The target is a DNA transformation protein from Chelatococcus, possibly just one domain of it.

Target sequence: MRDADDIAELFAPFRPVGIRRMFGGLGIYAEGKMFALAVDGEVYLKTDAAFAEALGHLGSRPFAYARKDGRVVTLSYWLLPDAAYDEPDMLADLSARALSIAGARP

Starting nanobody, numbered sequentially along the chain: EVQLVESGGGVVQPGGSLRLSCVASRITLSNNIMAWYRQTPGNQRDWLATILNRRFSFYADSVKGRFTVSRDNAKNTVYLQMNSLRPEDTALYYCRDFDHGYWGQGTLVTVSS

Predicted starting complex, target first:
Amino acid sequence: MRDADDIAELFAPFRPVGIRRMFGGLGIYAEGKMFALAVDGEVYLKTDAAFAEALGHLGSRPFAYARKDGRVVTLSYWLLPDAAYDEPDMLADLSARALSIAGARP
Amino acid sequence: EVQLVESGGGVVQPGGSLRLSCVASRITLSNNIMAWYRQTPGNQRDWLATILNRRFSFYADSVKGRFTVSRDNAKNTVYLQMNSLRPEDTALYYCRDFDHGYWGQGTLVTVSS
Repeated sequence: MRDADDIAELFAPFRPVGIRRMFGGLGIYAEGKMFALAVDGEVYLKTDAAFAEALGHLGSRPFAYARKDGRVVTLSYWLLPDAAYDEPDMLADLSARALSIAGARP
Repeated sequence: EVQLVESGGGVVQPGGSLRLSCVASRITLSNNIMAWYRQTPGNQRDWLATILNRRFSFYADSVKGRFTVSRDNAKNTVYLQMNSLRPEDTALYYCRDFDHGYWGQGTLVTVSS
């Protein structure tokens, strides 16, 4: 998954998404809120602690990157499970949860 | 106060079946992520099954094909159907509401010959 067209196609079972360039990747939006991001060909969904735990049971992991000083930063975005790429209902369900979490933040 | 109450546990022979129920009070379970866990003495709670917002569900390998999680929104209840039970399924079974982080008190399942 590498460009805006591929991402729009991926999320079609959920809804049309907005896509914006950001440092290191693409931000993925619905209802004016970033609920997912794409970096290095991988997609990550916005999480809270509970959703992250559920995704961990599917083999997901948090997005992390190294700063210039070598420290590792992790974000509250977790890897879209591989199964979701082939399961439109799963993709839609997970995306709806990620959007709900993004919308809960003031 | 929000409560999750599990029921349906009991003693069953190997190969038998049980259906556990998890009923919530003071919250609606519709669209909540709900999961089942089990625990044996001296061990951490093991995750078994999760049902997502709508109907998608997924399972730990140890129970896949034998256990089924389901939801009845009209009864504010989540179920765990357990088939082909084995002695190693003996445990205290818990439901969990991921949206609010609540746990039930558990229902005991004993599988013995």

All structures and binding effects here come from computation, and none has been measured.

The first round makes the mutation F56V in the nanobody's CDR2, where Phe56 rests against the target's Met90. Taken on its own, F56V appears to favor predicted binding. Valine keeps the Met90 contact and also touches the target's Asp93, so a compact side chain may simply fit this spot better than a ring. This design becomes the template, the best so far and the base for the next mutation.

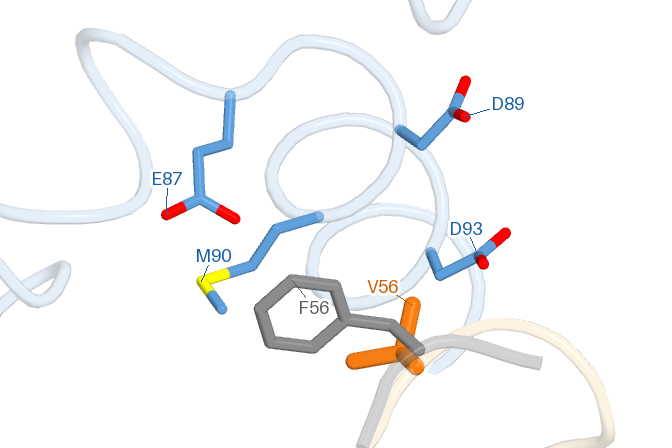
F56V near the target's Asp89, Met90 and Asp93, with the old side chain in gray, the new one in orange and target residues in blue. Each close-up shows one of several predicted models, with close polar atoms joined by dashes; some don't hold up in repeat predictions, and the text doesn't count them.

Next, I33V in CDR1 is paired with L52R in CDR2. Ile33 sits against the target's Ala50, Phe51, Ala54 and Arg97, while Leu52 touches Phe51 and has a backbone hydrogen bond with Arg97. The predicted effect on binding is strongly unfavorable, and the template stays. The variant has no reliable docked position. Trimming Ile33 could weaken a hydrophobic contact, and arginine puts a positive charge near Arg97, but the two effects cannot be separated.

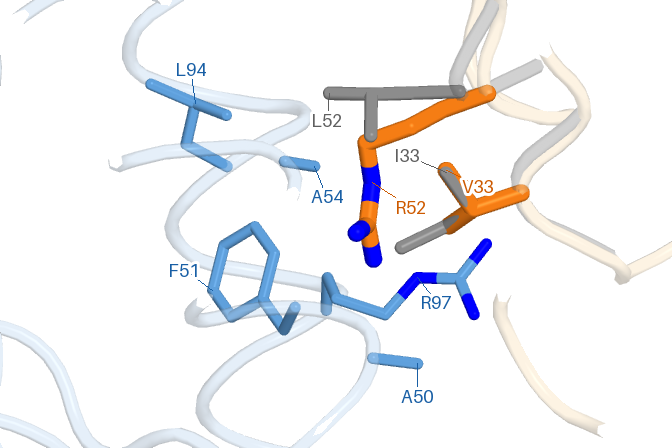
I33V and L52R overlaid on the template's pose, with the target's Ala50, Phe51, Ala54, Leu94 and Arg97.

Round three changes two CDR1 neighbors, with N32K and I33E. Asn32 only grazes the target's Arg97, whereas Ile33 lies on the largely nonpolar patch around Phe51. Think of the pair as a large downgrade to predicted binding. The complex cannot be modelled with confidence, and neither mutation is kept. Burying a glutamate on that patch would plausibly be costly, though a lysine near Arg97 may contribute too.

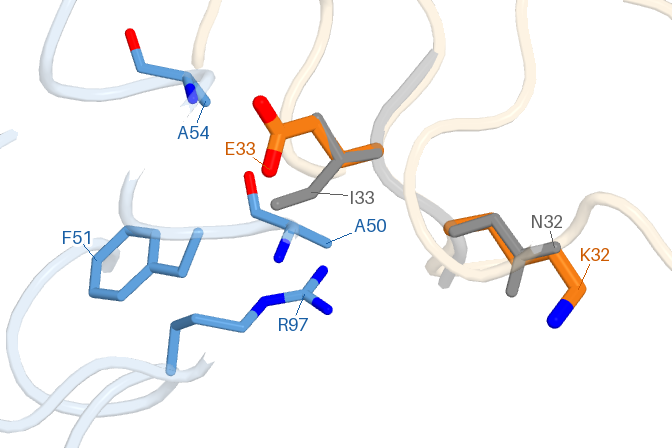
N32K and I33E overlaid on the template's pose, with the target's Ala50, Phe51, Ala54 and Arg97.

F58Y adds a hydroxyl to a CDR2 ring that leans on the target's Ala54 and Leu58. By itself, it appears to disfavor binding in the model, so Phe58 stays. Tyrosine still touches Leu58 and forms a hydrogen bond to the backbone of Ala54. That bond may not repay the cost of taking a polar group out of water and into greasy surroundings.

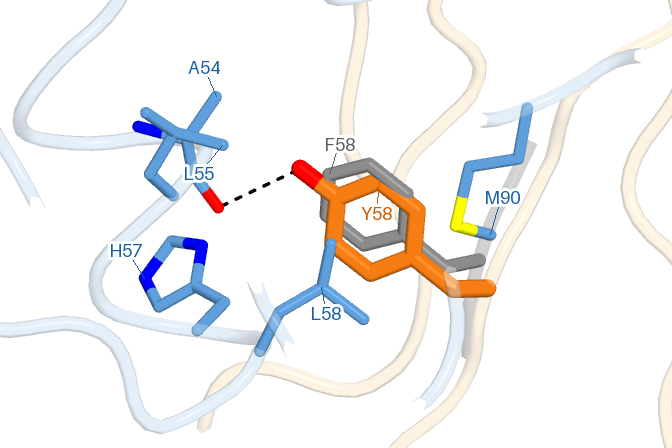
F58Y among the target's Ala54, His57, Leu58 and Met90.

In CDR3, F98L replaces a ring that contacts the target's Ala50, Glu53, Ala54 and His57. The computed effect is favorable for binding, and Leu98 joins the template. Leucine keeps all of those partners except His57, which the nanobody's framework residue Tyr37 now touches. The nanobody's Leu52 also gains contact with Asp93, and its Phe58 with Met90. The smaller side chain probably lets the surrounding surfaces settle together.

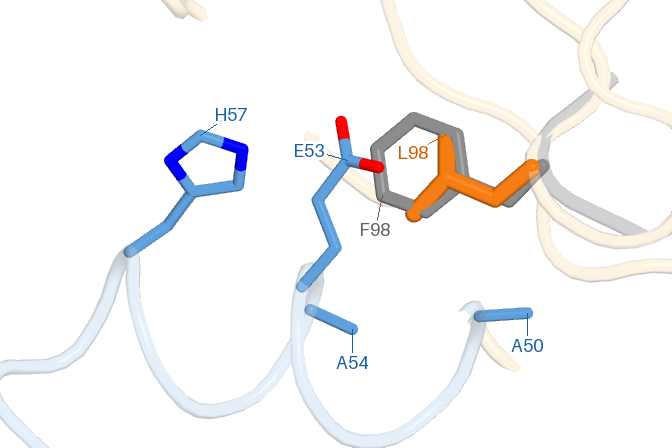
F98L with the target's Ala50, Glu53, Ala54 and His57.

Round six tries L52F, enlarging a CDR2 residue that now nestles against the target's Phe51, Asp93 and Leu94. This one counts as a large downgrade to predicted binding and is dropped. The ring keeps Phe51 and Leu94 but trades Asp93 for Ala54. Elsewhere, the nanobody loses Asn31's backbone hydrogen bond with Arg97 and Arg55's salt bridge with Asp93. With these neighbors, the added bulk seems to shift the loops away from their polar partners.

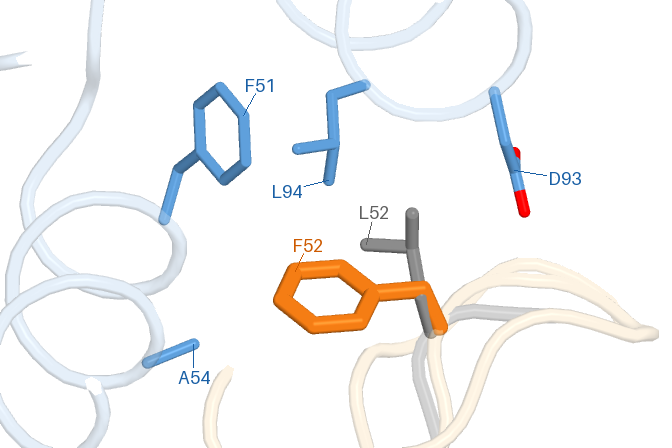
L52F with the target's Phe51, Ala54, Asp93 and Leu94.

N31A and N32D come together in CDR1. Asn31 has that backbone hydrogen bond with the target's Arg97, and Asn32 has no stable partner. Taken together, they appear to favor predicted binding, and both enter the template. Ala31 only brushes Arg97 and Asp32 makes no lasting contact, so the contacts do not explain the gain. A negative charge in the vicinity of Arg97 might help, but neither mutation is tested alone.

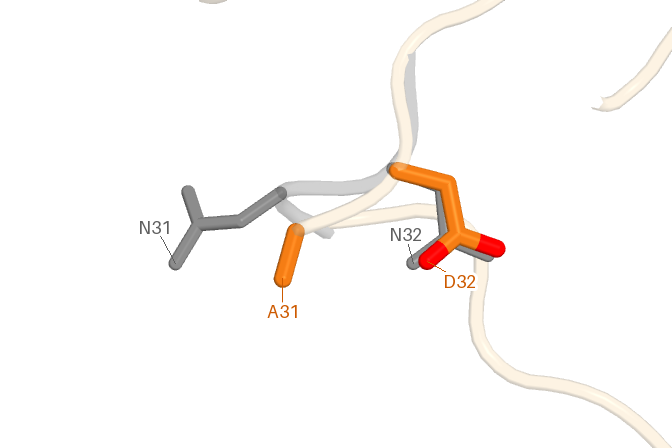
N31A and N32D, with no target residue close enough to be drawn.

Round eight combines L52F with N53D in CDR2. Leu52 touches the target's Phe51, Asp93 and Leu94, and Asn53 lies against Asp93 and hydrogen bonds to it. The modelled effect on binding is strongly unfavorable, leaving the template as it is. Phe52 again swaps Asp93 for Ala54, while Asp53 leaves Asp93 and merely skims Arg97. The nanobody's Ala31 and Val56 gain backbone hydrogen bonds, but its Arg55 loses a salt bridge with the target's Asp89. Aspartate cannot normally donate a hydrogen bond, and Asp93 probably repels it.

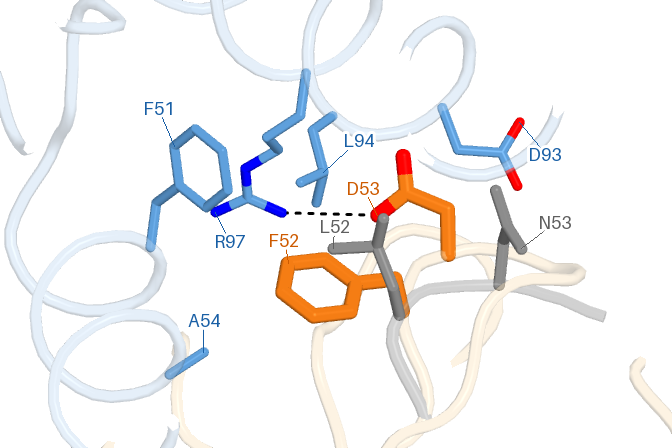
L52F and N53D with the target's Phe51, Ala54, Asp93, Leu94 and Arg97.

L52F is then tried alone on the current template, replacing the same leucine against the target's Phe51, Asp93 and Leu94. Think of it as a downgrade to predicted binding, so Leu52 remains. The ring holds Phe51 and Leu94, the nanobody's Asp32 gains a salt bridge with Arg97, and its Arg54 touches Asp93. However, both residue 52 and Asn53 lose their hold on Asp93, which suggests that phenylalanine and asparagine fit poorly side by side. The loss is smaller than in the previous round, implying that N53D carried a cost of its own.

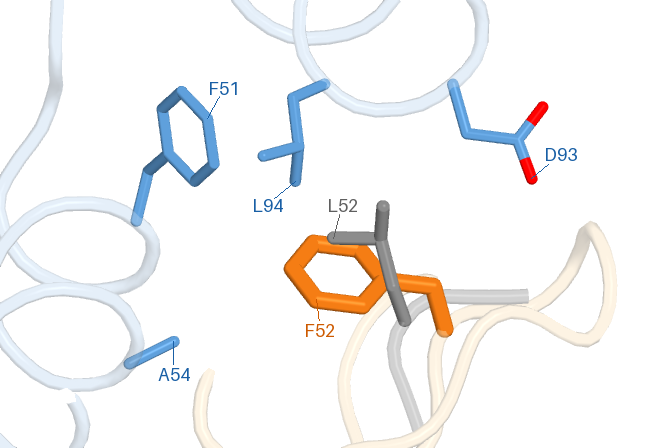
L52F with the target's Phe51, Ala54, Asp93 and Leu94.

Round ten pairs L52F with D99T in CDR3. Leu52 has its usual partners, and Asp99 forms a salt bridge with the target's Arg97 while sitting near the like-charged Asp48. The predicted effect is very unfavorable for binding, and the pair is discarded. No dependable pose emerges. Since L52F alone costs less, removing the salt bridge probably adds to the damage.

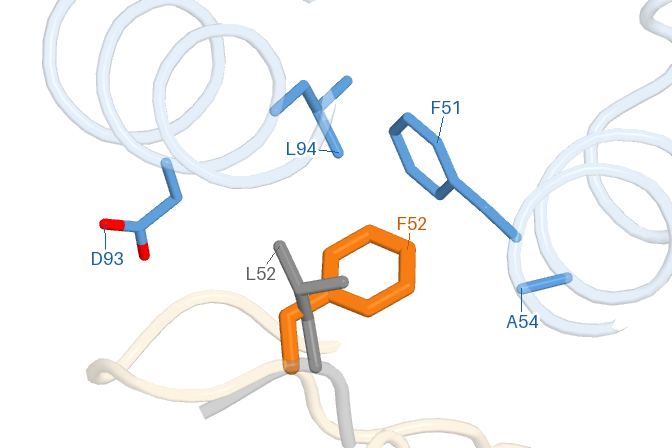
L52F, one of this round's two mutations, with the target's Phe51, Ala54, Asp93 and Leu94.

D99I changes only that CDR3 aspartate, with its attraction to the target's Arg97 and its closeness to Asp48. In isolation, it appears to disfavor binding in the model, and Asp99 is retained. Isoleucine makes only glancing contact with Ala50 and Arg97. The target's His57 gains a hydrogen bond from the nanobody's Thr50 but loses its packing with Tyr37. The salt bridge seems to be worth more than any relief from repulsion by Asp48.

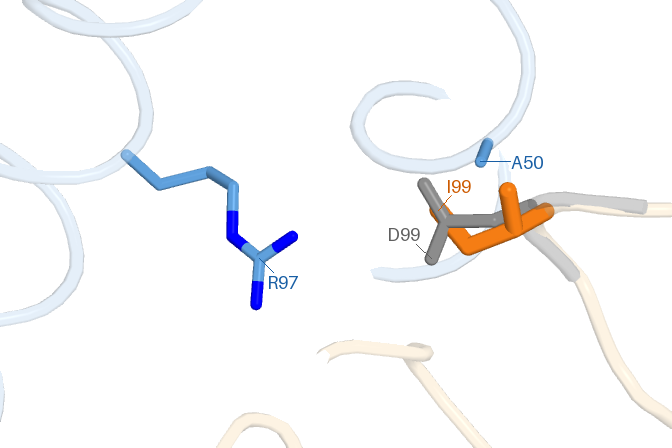
D99I with the target's Ala50 and Arg97.

F58K swaps out the CDR2 ring that now lies across the target's Leu58, Met90 and Leu94. Predicted binding falls sharply, so the template is unchanged. The model finds no convincing way to dock this variant. These three hydrophobic partners offer nothing to balance a lysine's charge, and as with tyrosine, polarity seems unwelcome here.

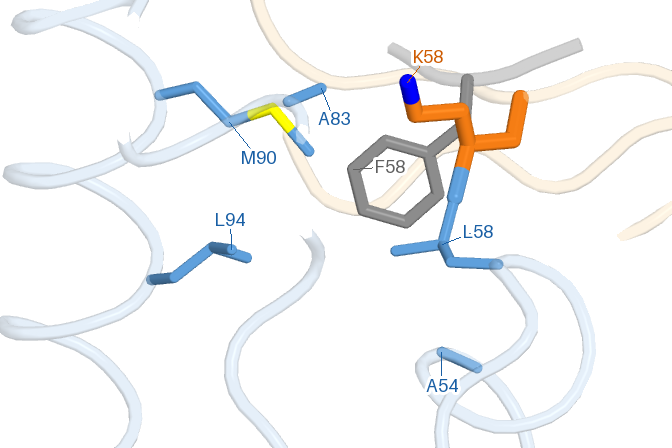
F58K with the target's Ala54, Leu58, Met90 and Leu94.

R55L in CDR2 and D99L in CDR3 replace two charged residues. Arg55 lies along the target's Asp89 and Asp93 and forms salt bridges with both, while Asp99 pairs with Arg97. Think of this as a major downgrade to computed binding, with neither mutation carried forward. Leu55 finds no consistent partner, and Leu99 hardly reaches Ala50. The nanobody's Leu52 gains a backbone hydrogen bond with Arg97, but its Asn53 leaves Asp93 and its Val56 leaves Met90. The lost charge pairs are the likely cause, though each mutation's share is unknown.

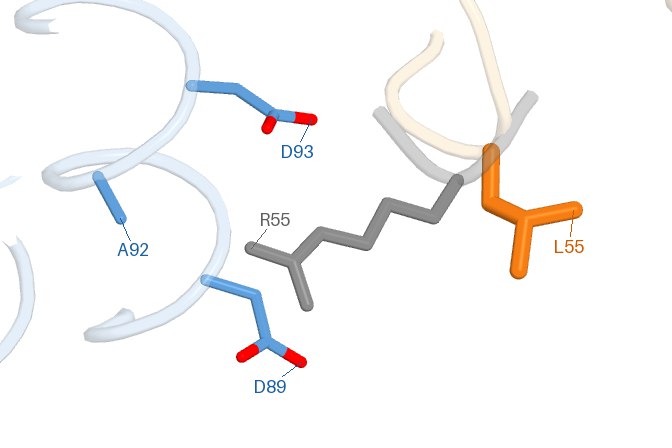
R55L, one of this round's two mutations, with the target's Asp89, Ala92 and Asp93.

V56R revisits the CDR2 valine that touches the target's Met90 and Asp93. Taken on its own, it appears to weaken predicted binding, and Val56 stays. Arginine reaches Asp89 and Met90 and makes a salt bridge with Asp93, but the nanobody's Leu52 comes away from Phe51, Asp93 and Leu94. The new charge pair seems to come at the expense of that packing. Like the original phenylalanine, arginine may be too large for this position.

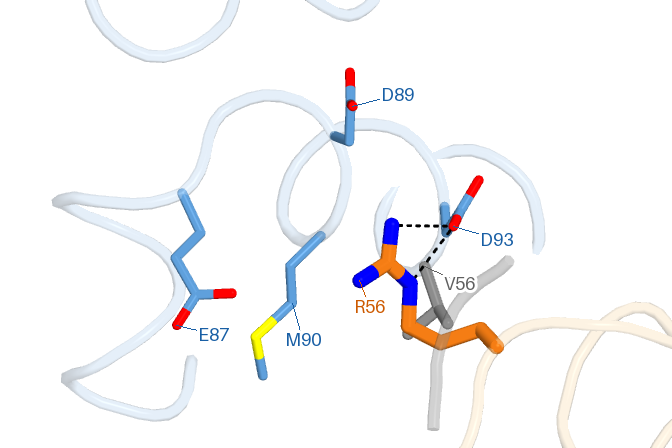
V56R with the target's Glu87, Asp89, Met90 and Asp93.

Round fifteen puts L52F alongside N53S. In the template, Leu52 meets the target's Phe51, Asp93 and Leu94, and Asn53 hydrogen bonds to Asp93. The predicted effect is favorable for binding, and the pair becomes part of the template. Phe52 keeps all of leucine's partners and adds Arg97, while Ser53 preserves the bond to Asp93, although the nanobody's Ile33 gives up Phe51 and Ala54. Because L52F alone fares worse on the same template, the smaller serine probably makes room for the ring. Whether serine would help beside leucine is untested.

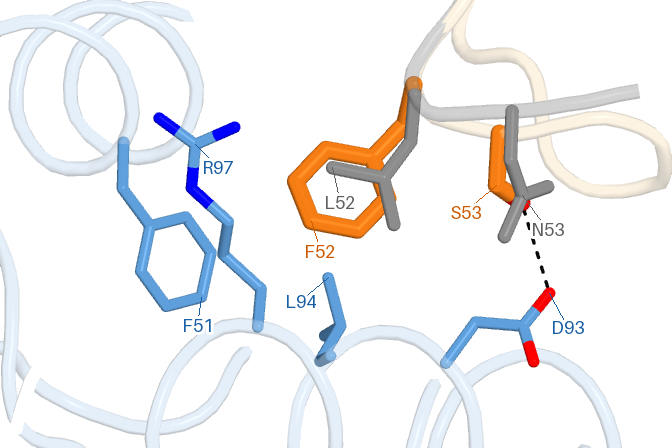
L52F and N53S with the target's Phe51, Asp93, Leu94 and Arg97.

S53P replaces the new CDR2 serine, which touches and hydrogen bonds to the target's Asp93. It amounts to a steep downgrade in expected binding, so Ser53 is kept. Proline has only a faint contact with Arg97. The nanobody's Ile33 regains Phe51 and Ala54, but its Phe52 slips from Asp93 and Arg97 toward Ala54, and its Arg55 stops packing against Asp89. Proline has no hydrogen bond donor and constrains the backbone, and either property could unseat the loop.

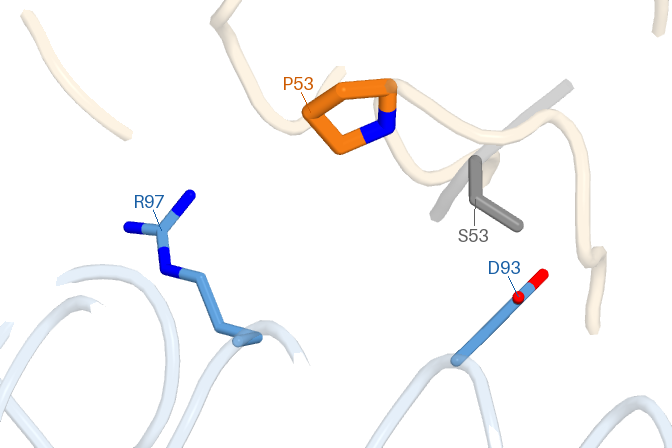
S53P with the target's Asp93 and Arg97.

R55N and F58M both alter CDR2, where Arg55 bridges the target's Asp89 and Asp93 and Phe58 covers Leu58 and Met90. Together they appear to disfavor predicted binding strongly, and the template stands. Met58 keeps both hydrophobic partners and adds Leu94, but Asn55 scarcely reaches Asp93. Among other shifts, the nanobody's Ser53 loses its bond to Asp93, and its Phe52 loses Asp93 and Arg97. The missing arginine looks the likelier cause, though neither mutation is isolated.

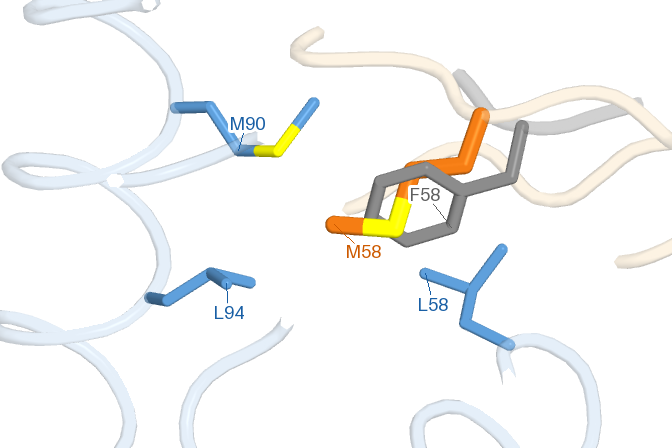
F58M, one of this round's two mutations, with the target's Leu58, Met90 and Leu94.

The best design overall is the one from round fifteen, carrying N31A, N32D, L52F, N53S, F56V and F98L. It has a confidently modelled interface and is predicted to bind far better than the starting nanobody.

Final sequence: EVQLVESGGGVVQPGGSLRLSCVASRITLSADIMAWYRQTPGNQRDWLATIFSRRVSFYADSVKGRFTVSRDNAKNTVYLQMNSLRPEDTALYYCRDLDHGYWGQGTLVTVSS

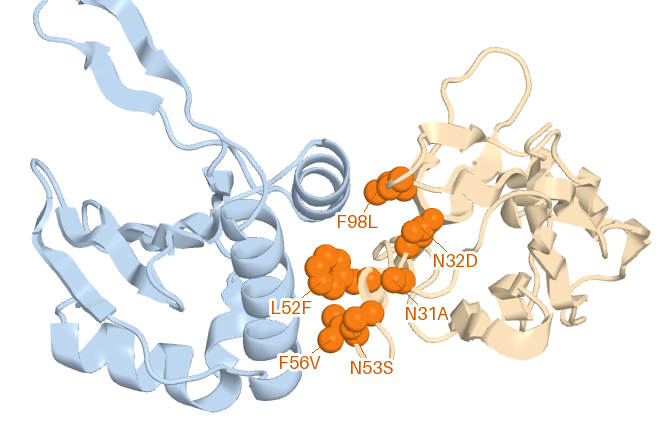
The final complex, with the target in pale blue, the nanobody in pale orange and the side chains that differ from the start as orange spheres.

For this target, the predictions favor well-fitted hydrophobic side chains bordered by matching charges. On the nanobody, that means Phe58 over the target's Leu58 and Met90, a compact Val56 against Met90, and Leu98 against Ala50 and Ala54. Phe52 suits the surface at Phe51 and Leu94 when its neighbor is Ser53, a small hydrogen bond donor to Asp93. Ile33 and the framework residues Tyr37 and Trp47 round out the packing, the latter two at the target's His57.

The favored charge pairs join the nanobody's Arg55 to the target's Asp89 and Asp93, its Asp99 to Arg97, and its Arg96, which is never varied, to Glu53. The predictions argue against polar or charged groups at nanobody position 58, bulk at 56, aspartate or proline at 53, and neutral replacements at 99. Paired mutations also caution against a charge at 33 or 52 and against losing Arg55. A new hydrogen bond or salt bridge is not enough to raise predicted binding if it buries a polar group at a cost or disturbs the packing beside it.